The target was a transposase-like zinc ribbon protein from Roseobacteraceae.

Target sequence: MQSGLSAHDIERIHWMTLALRLPEGGVMAKFQDSDSCVGHFETVRWQFGLYCPRCKARDIAPKSSRKTYRCRKCAYHFSATAGTFAHGANRNLLTYFLAAEDIIKQKARMSSFESITGHEFKDQHGLAYMTARRLLKLLTEELLLEDGGLIGRCICAKEINVPPDIELGGHDHFHWLFEALQARGIR

Starting minibinder: MKAYLELLLLKAKRALKGNPQDVEFTLKSLERFKEKHKDNPEIYKTGLDDMIKELRAEIQEMKEEAKQ

All structures and effects on binding described here were computed predictions, not measurements.

## Variant 1

With p.Asp22Pro/p.Glu24Asp, predicted affinity was lower than for the starting design, the initial running best. In binder helix 2, Asp22 had formed a salt bridge with target Arg153, while Glu24 had rested against target Phe48. The variant could not be placed reliably. Losing the bridge or straining the helix with proline may have hurt, but neither edit was tested alone.

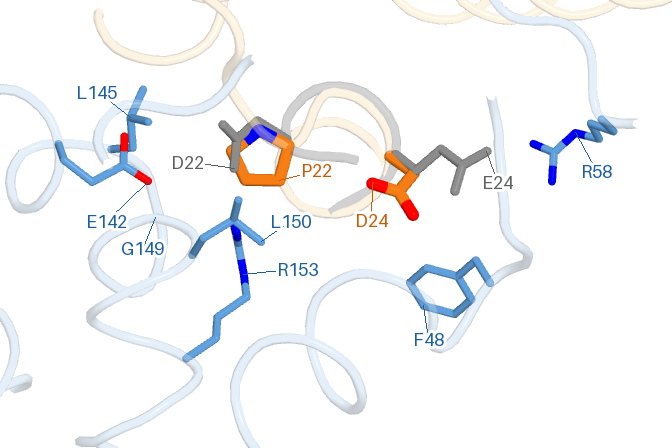
Edits p.Asp22Pro/p.Glu24Asp overlaid on the earlier pose, with old side chains gray, new ones orange, and target residues, including Phe48 and Arg153, blue. Here and below, any dashes link polar atoms that lie close in one sampled model; the discussion ignores those that don't recur across predictions.

## Variant 2

The edits p.His37Asn/p.Ala66Leu left predicted affinity about the same, and neither was kept. Binder His37 had only grazed target Leu168, and asparagine found no steady partner. In helix 4, binder Leu66 retained alanine's contact with target Lys56 and also reached Arg58, with no evident net benefit.

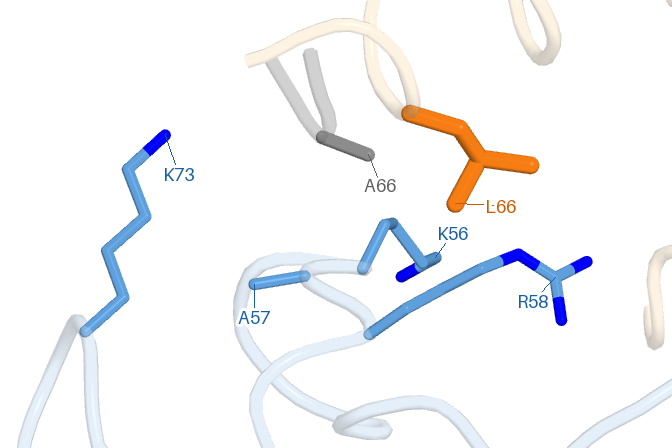
Edit p.Ala66Leu beside target Lys56, Arg58 and Lys73.

## Variant 3

For p.Leu8Phe/p.Gln21Pro, predicted binding was essentially unchanged. Binder Leu8 had brushed target Glu146, and binder Gln21 had hydrogen-bonded to the backbone of target Arg45. Proline cannot donate that bond, but without a dependable pose the contacts could not explain the tie. The starting design stayed.

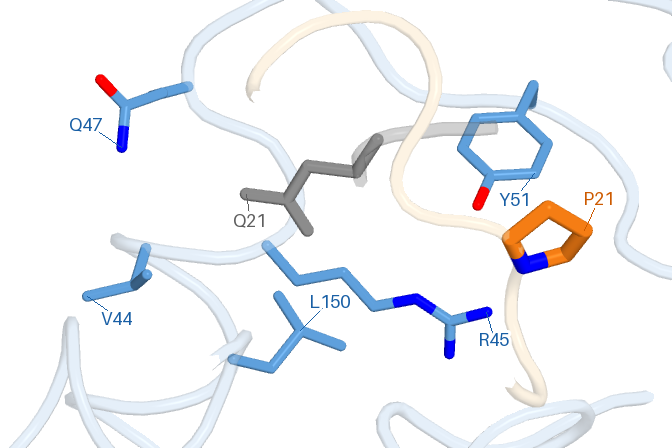
Edit p.Gln21Pro superimposed on the earlier pose, near target Val44, Arg45 and Gln47.

## Variant 4

The pair p.Thr26Tyr/p.Lys36Leu was predicted to weaken binding. Both helix 2 positions had made only marginal contact, binder Thr26 with target Glu146 and binder Lys36 with target Pro164 and Leu168. A bulky tyrosine might have crowded the interface, although no reliable pose emerged to show this.

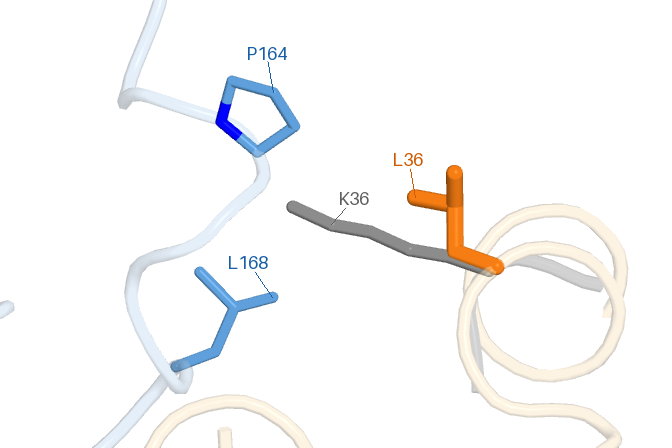
Edit p.Lys36Leu laid over the earlier pose, with target Pro164 and Leu168.

## Variant 5

Carrying p.Asn19Ser/p.Thr26Glu, the design was expected to be a weaker binder. Asn19, in the binder loop between helices 1 and 2, had lain loosely against target Arg45 and Tyr51. The new arrangement was uncertain, but glutamate at binder position 26 could have been repelled by nearby target Glu146.

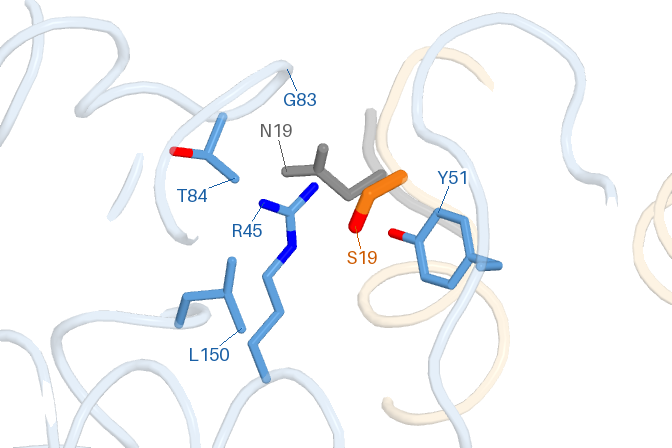
Edit p.Asn19Ser overlaid on the earlier pose, among target Arg45, Tyr51 and Leu150.

## Variant 6

After p.Leu7Ile/p.Arg14Lys, predicted affinity was lower. In helix 1, binder Leu7 had sat against target Ile10, and binder Arg14 against target Leu144. Both edits preserved chemical class, so branching or reach may have mattered, though the new contacts could not be assigned with confidence.

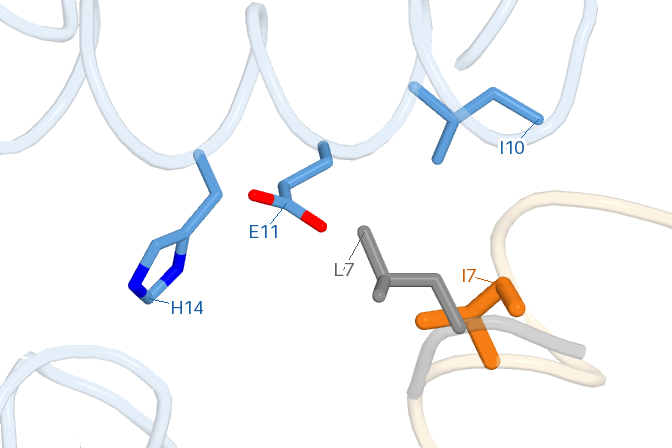
Edit p.Leu7Ile facing target Ile10, Glu11 and His14.

## Variant 7

The single edit p.Met1Tyr was predicted to weaken binding. The binder's N-terminal methionine had leaned on target Glu167, whereas the tyrosine variant had no trustworthy placement. Perhaps a flexible side chain suited this spot better than a rigid ring.

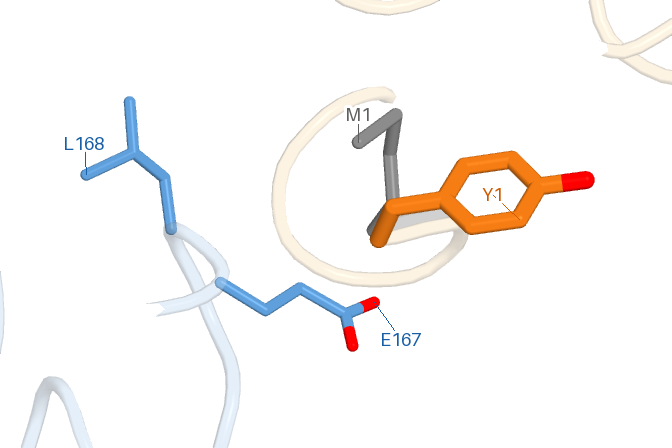
Edit p.Met1Tyr next to target Glu167 and Leu168.

## Variant 8

Combining p.Ala15Leu/p.Pro20Ala lowered predicted affinity. Binder Ala15 had just reached target Leu145, and binder Pro20, at the start of helix 2, had packed against target Tyr51. Proline often sits well on aromatic rings, so its loss was a plausible cause, as was crowding by leucine. The pose was too uncertain to choose between them.

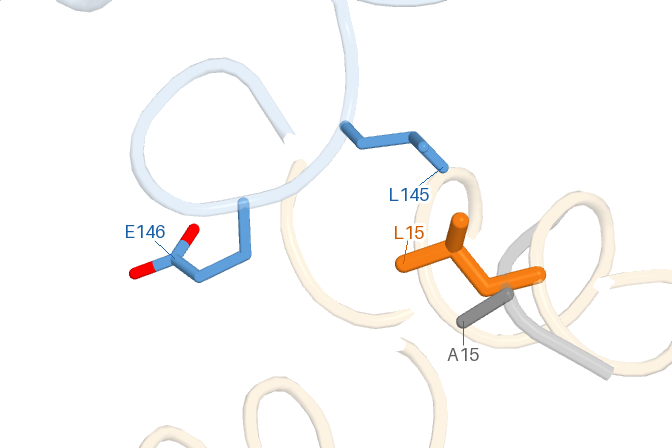
Edit p.Ala15Leu superimposed on the earlier pose, beside target Leu145 and Glu146.

## Variant 9

The single edit p.Gly18Arg was predicted to strengthen binding greatly, and this variant became the running best. Gly18, in the binder loop, had made no lasting contact. Arginine formed a salt bridge with target Glu142 and lay against target Leu145, suggesting that its charged tip and long hydrocarbon stem suited these neighbouring acidic and nonpolar residues.

Elsewhere, binder Met1 gained a backbone hydrogen bond with target Leu168, and binder Tyr4 and Phe25 reached target His173 and Val44, respectively. The bridge from binder Asp22 to target Arg153 was lost in this model.

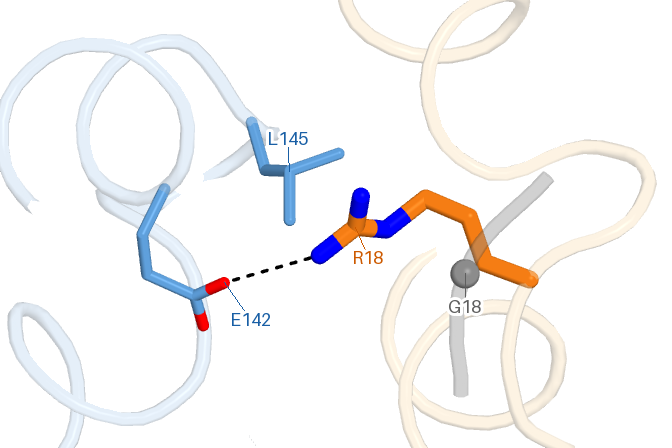
Edit p.Gly18Arg with target Glu142 and Leu145.

## Variant 10

With p.Asn19Glu/p.Thr26Ser, predicted affinity was higher than for the Arg18 design, and both edits were carried forward. Binder Asn19 had only skimmed target Tyr51 and Gly83. Glutamate made a salt bridge with target Arg45, hydrogen-bonded to Tyr51 and packed against Leu150, while binder Ser26 remained marginal beside target Glu146.

Binder Gln21 also gained hydrogen bonds to target Gln47 and Arg153, although the recently acquired contacts of binder Met1 and Tyr4 disappeared. The contacts pointed toward Glu19, but its contribution was not separated from that of Ser26.

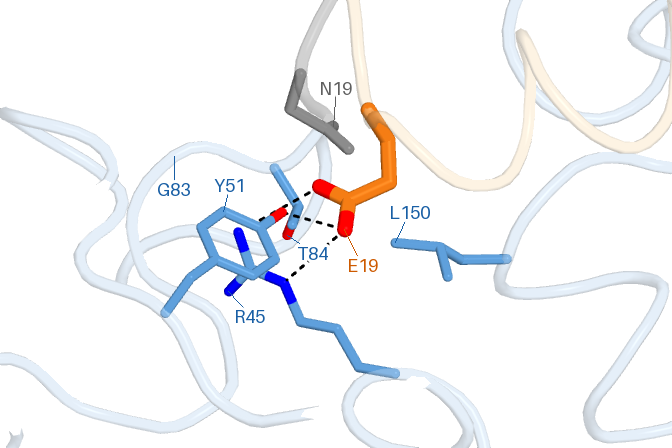
Edit p.Asn19Glu among target Arg45, Tyr51 and Leu150.

## Variant 11

The p.Glu19Tyr/p.Pro20Phe variant was expected to be a much weaker binder than the running best. It removed the carboxylate that engaged target Arg45 and Tyr51, along with the proline resting on Tyr51. No convincing pose was found. Lost charge pairing and the bulk of two adjacent aromatic rings could both have contributed.

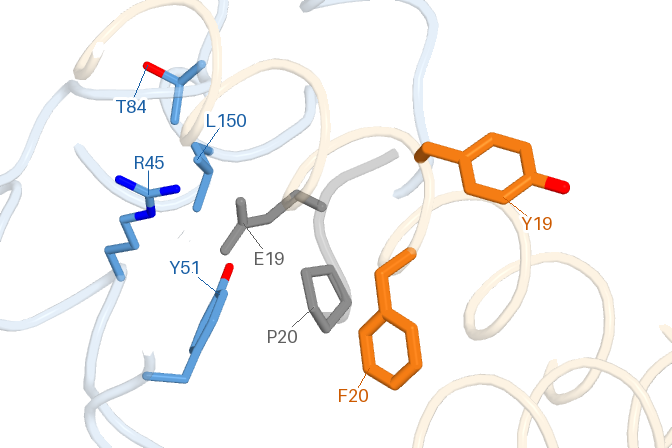
Edits p.Glu19Tyr/p.Pro20Phe laid over the earlier pose, near target Arg45, Tyr51 and Leu150.

## Variant 12

Introducing p.Asp22Glu made little difference to predicted affinity, and it was not retained. In the running best, binder Asp22 again bridged to target Arg153 while lying near the like-charged target Glu142. Glutamate preserved both features, adding contact with target Leu145 and Gly149 and a hydrogen bond to the Leu150 backbone. Binder Glu19 and Ala66 lost packing against target Arg45 and Arg58, respectively, possibly offsetting those additions.

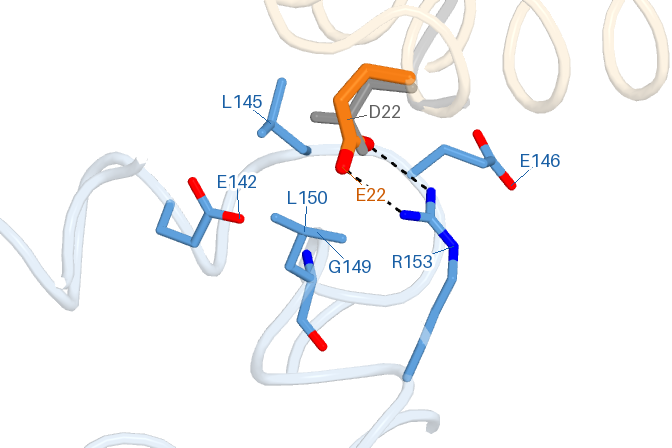
Edit p.Asp22Glu surrounded by target Glu142, Leu145, Leu150 and Arg153.

## Variant 13

Together, p.Leu7Met/p.Ala15Phe were predicted to weaken binding sharply. Binder Met7 still met target Ile10, and binder Phe15 pressed against target Leu145 and Glu146, where alanine had hardly reached. However, binder Lys11 lost its salt bridge with target Glu146, binder Ala3 left target Ile10, and binder Glu19 left target Leu150. The large ring may have displaced helix 1, though methionine could have shared the blame.

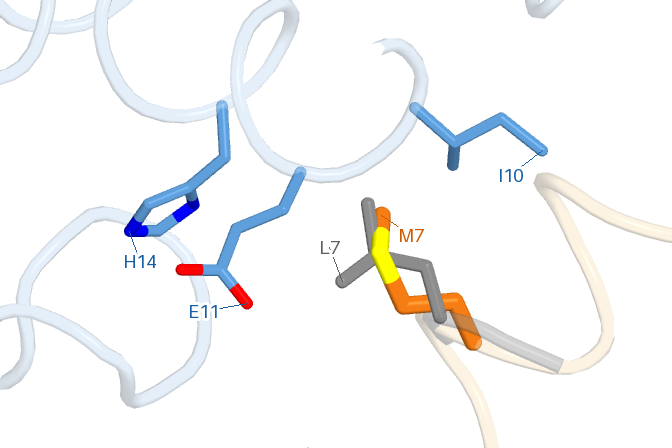
Edit p.Leu7Met beside target Ile10, Glu11 and His14.

## Variant 14

For p.Glu19Tyr/p.Phe25Glu, predicted affinity was far lower, with no dependable pose. The binder again gave up the acid paired with target Arg45. It also lost Phe25, which had lain against target Phe48 and Arg153. Glutamate might in principle pair with that arginine, but it could not supply an aromatic face. Either loss could have been costly.

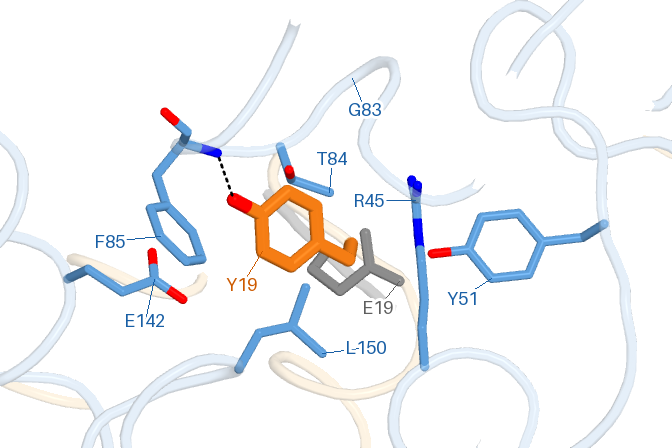
Edit p.Glu19Tyr near target Arg45, Tyr51, Glu142 and Leu150.

## Variant 15

On its own, p.Arg14Gln lowered predicted affinity. Binder Arg14 had made only glancing contact with target Leu144 and Leu145, and glutamine still grazed Leu145, so local packing explained little. Other contacts shifted both ways: binder Lys11 stopped packing against target His14, while binder Ser29 gained a hydrogen bond to target Glu146. Since the earlier lysine-containing variant also fared worse, arginine's shape may have mattered alongside its charge.

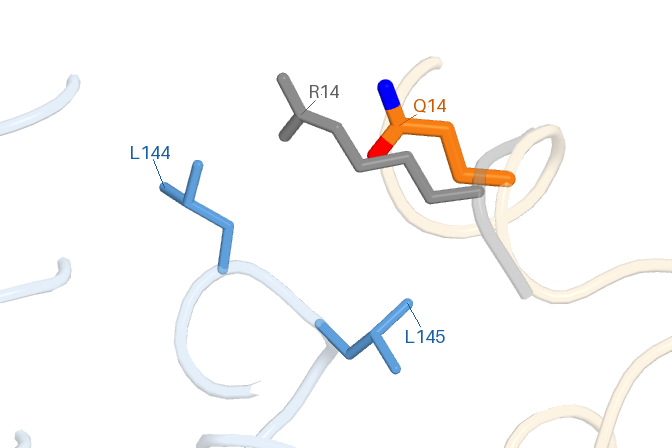
Edit p.Arg14Gln with target Leu144 and Leu145.

## Variant 16

With p.Gln21Val/p.Lys53Glu, the design was expected to bind about as well as the running best, which stayed in place. Binder Gln21 had hydrogen-bonded to target Gln47 and Arg153 and to the backbones of Val44 and Arg45. Valine instead packed against target Gln47, Phe48 and Leu150, and binder Glu24 and Phe25 added contacts nearby, perhaps compensating for the lost bonds. Binder position 53 had no stable target contact in either form.

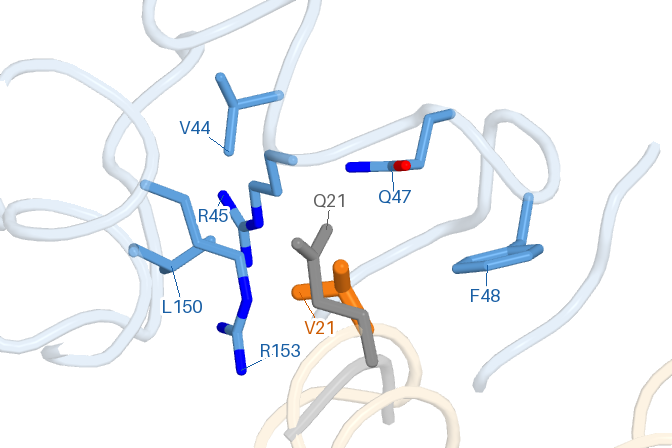
Edit p.Gln21Val among target Gln47, Phe48, Leu150 and Arg153.

## Variant 17

The pair p.Lys36Val/p.Glu58Lys was predicted to strengthen binding and entered the running best. Binder Lys36 had hovered near target Pro164, Ile166 and Leu168, whereas valine settled onto Leu168, a reasonable match for that nonpolar loop. Binder Tyr4 also gained contact with target Ile10 and Ile13. Binder position 58, in helix 4, had no steady partner before or after, but its charge reversal could have acted indirectly, so neither edit could be credited alone.

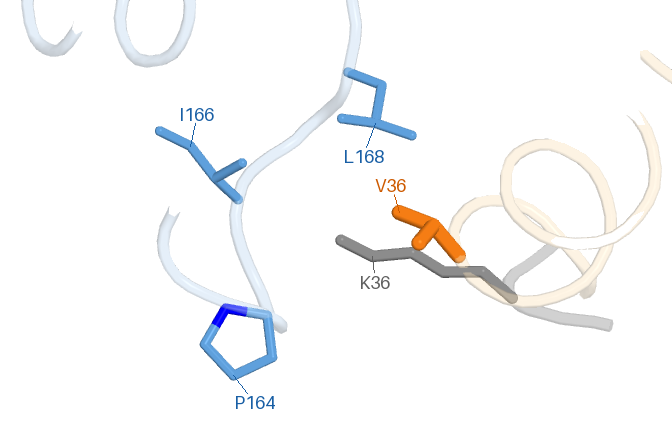
Edit p.Lys36Val facing target Pro164, Ile166 and Leu168.

## Variant 18

After p.Leu8Glu/p.Phe25Tyr, predicted affinity was lower. Binder Glu8 put a negative charge beside target Glu146, which leucine had merely brushed. Binder Tyr25 kept the ring against target Phe48 and Arg153 and hydrogen-bonded to Gln47, but no longer packed against Glu146. Binder Arg32 and Phe33 also lost their packing against target Leu168. Charge repulsion was a plausible cause, though the tyrosine was not tested separately.

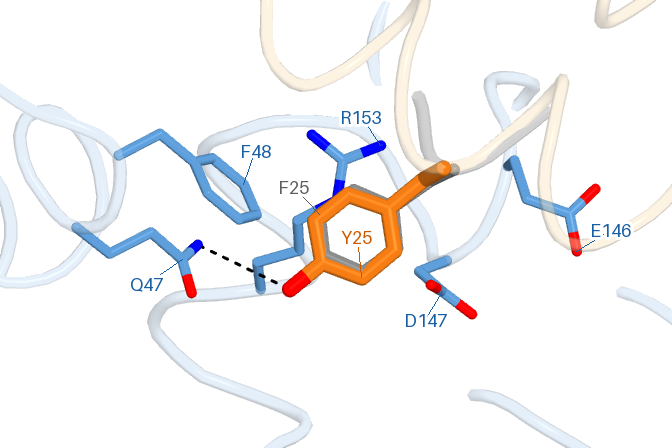
Edit p.Phe25Tyr beside target Gln47, Phe48, Glu146 and Arg153.

## The resulting design

The overall best was variant 17, carrying p.Gly18Arg/p.Asn19Glu/p.Thr26Ser/p.Lys36Val/p.Glu58Lys. Its predicted affinity was far higher than that of the starting design, and its interface was modelled with confidence.

Final sequence: MKAYLELLLLKAKRALKREPQDVEFSLKSLERFKEVHKDNPEIYKTGLDDMIKELRAKIQEMKEEAKQ

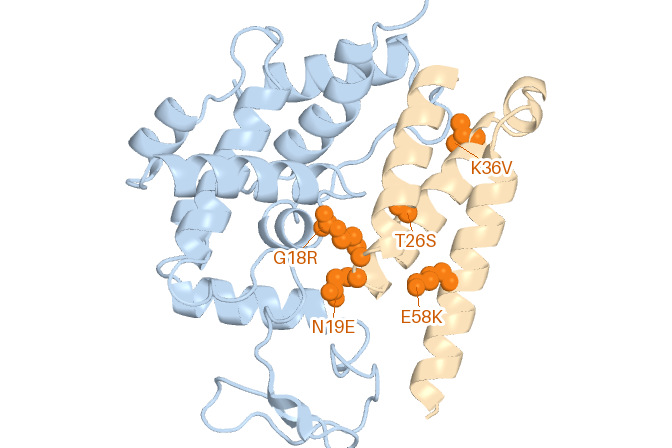
The whole final complex, with the target pale blue, the binder pale orange and side chains differing from the start as orange spheres.

## What the predictions favored

The predictions favored a binder loop with charges complementary to the target's. Arginine at position 18, against target Glu142 and Leu145, was the only gain traced to a single edit. Glutamate at 19 engaged target Arg45 and Tyr51, with binder Pro20 resting on the same tyrosine.

In binder helix 1, the favored design placed Ala3, Tyr4 and Leu7 against target Ile10, paired Lys11 with target His14 and Glu146, and retained arginine at 14. In helix 2, it used an acid of either length at 22 for target Arg153, phenylalanine at 25 for target Phe48 and Arg153, and serine at 29 to hydrogen-bond with target Glu146. Binder Arg32, Phe33, Val36 and His37 gathered around target Leu168. Binder position 21 appeared tolerant despite its hydrogen bonds.

The predictions disfavored variants with acids at binder positions 8 or 26, near target Glu146, or with bulky residues at 15, 19, 20 or 26, although all of those came from paired edits. Extra contacts alone did not ensure higher predicted affinity, particularly when existing salt bridges or packing were lost in exchange.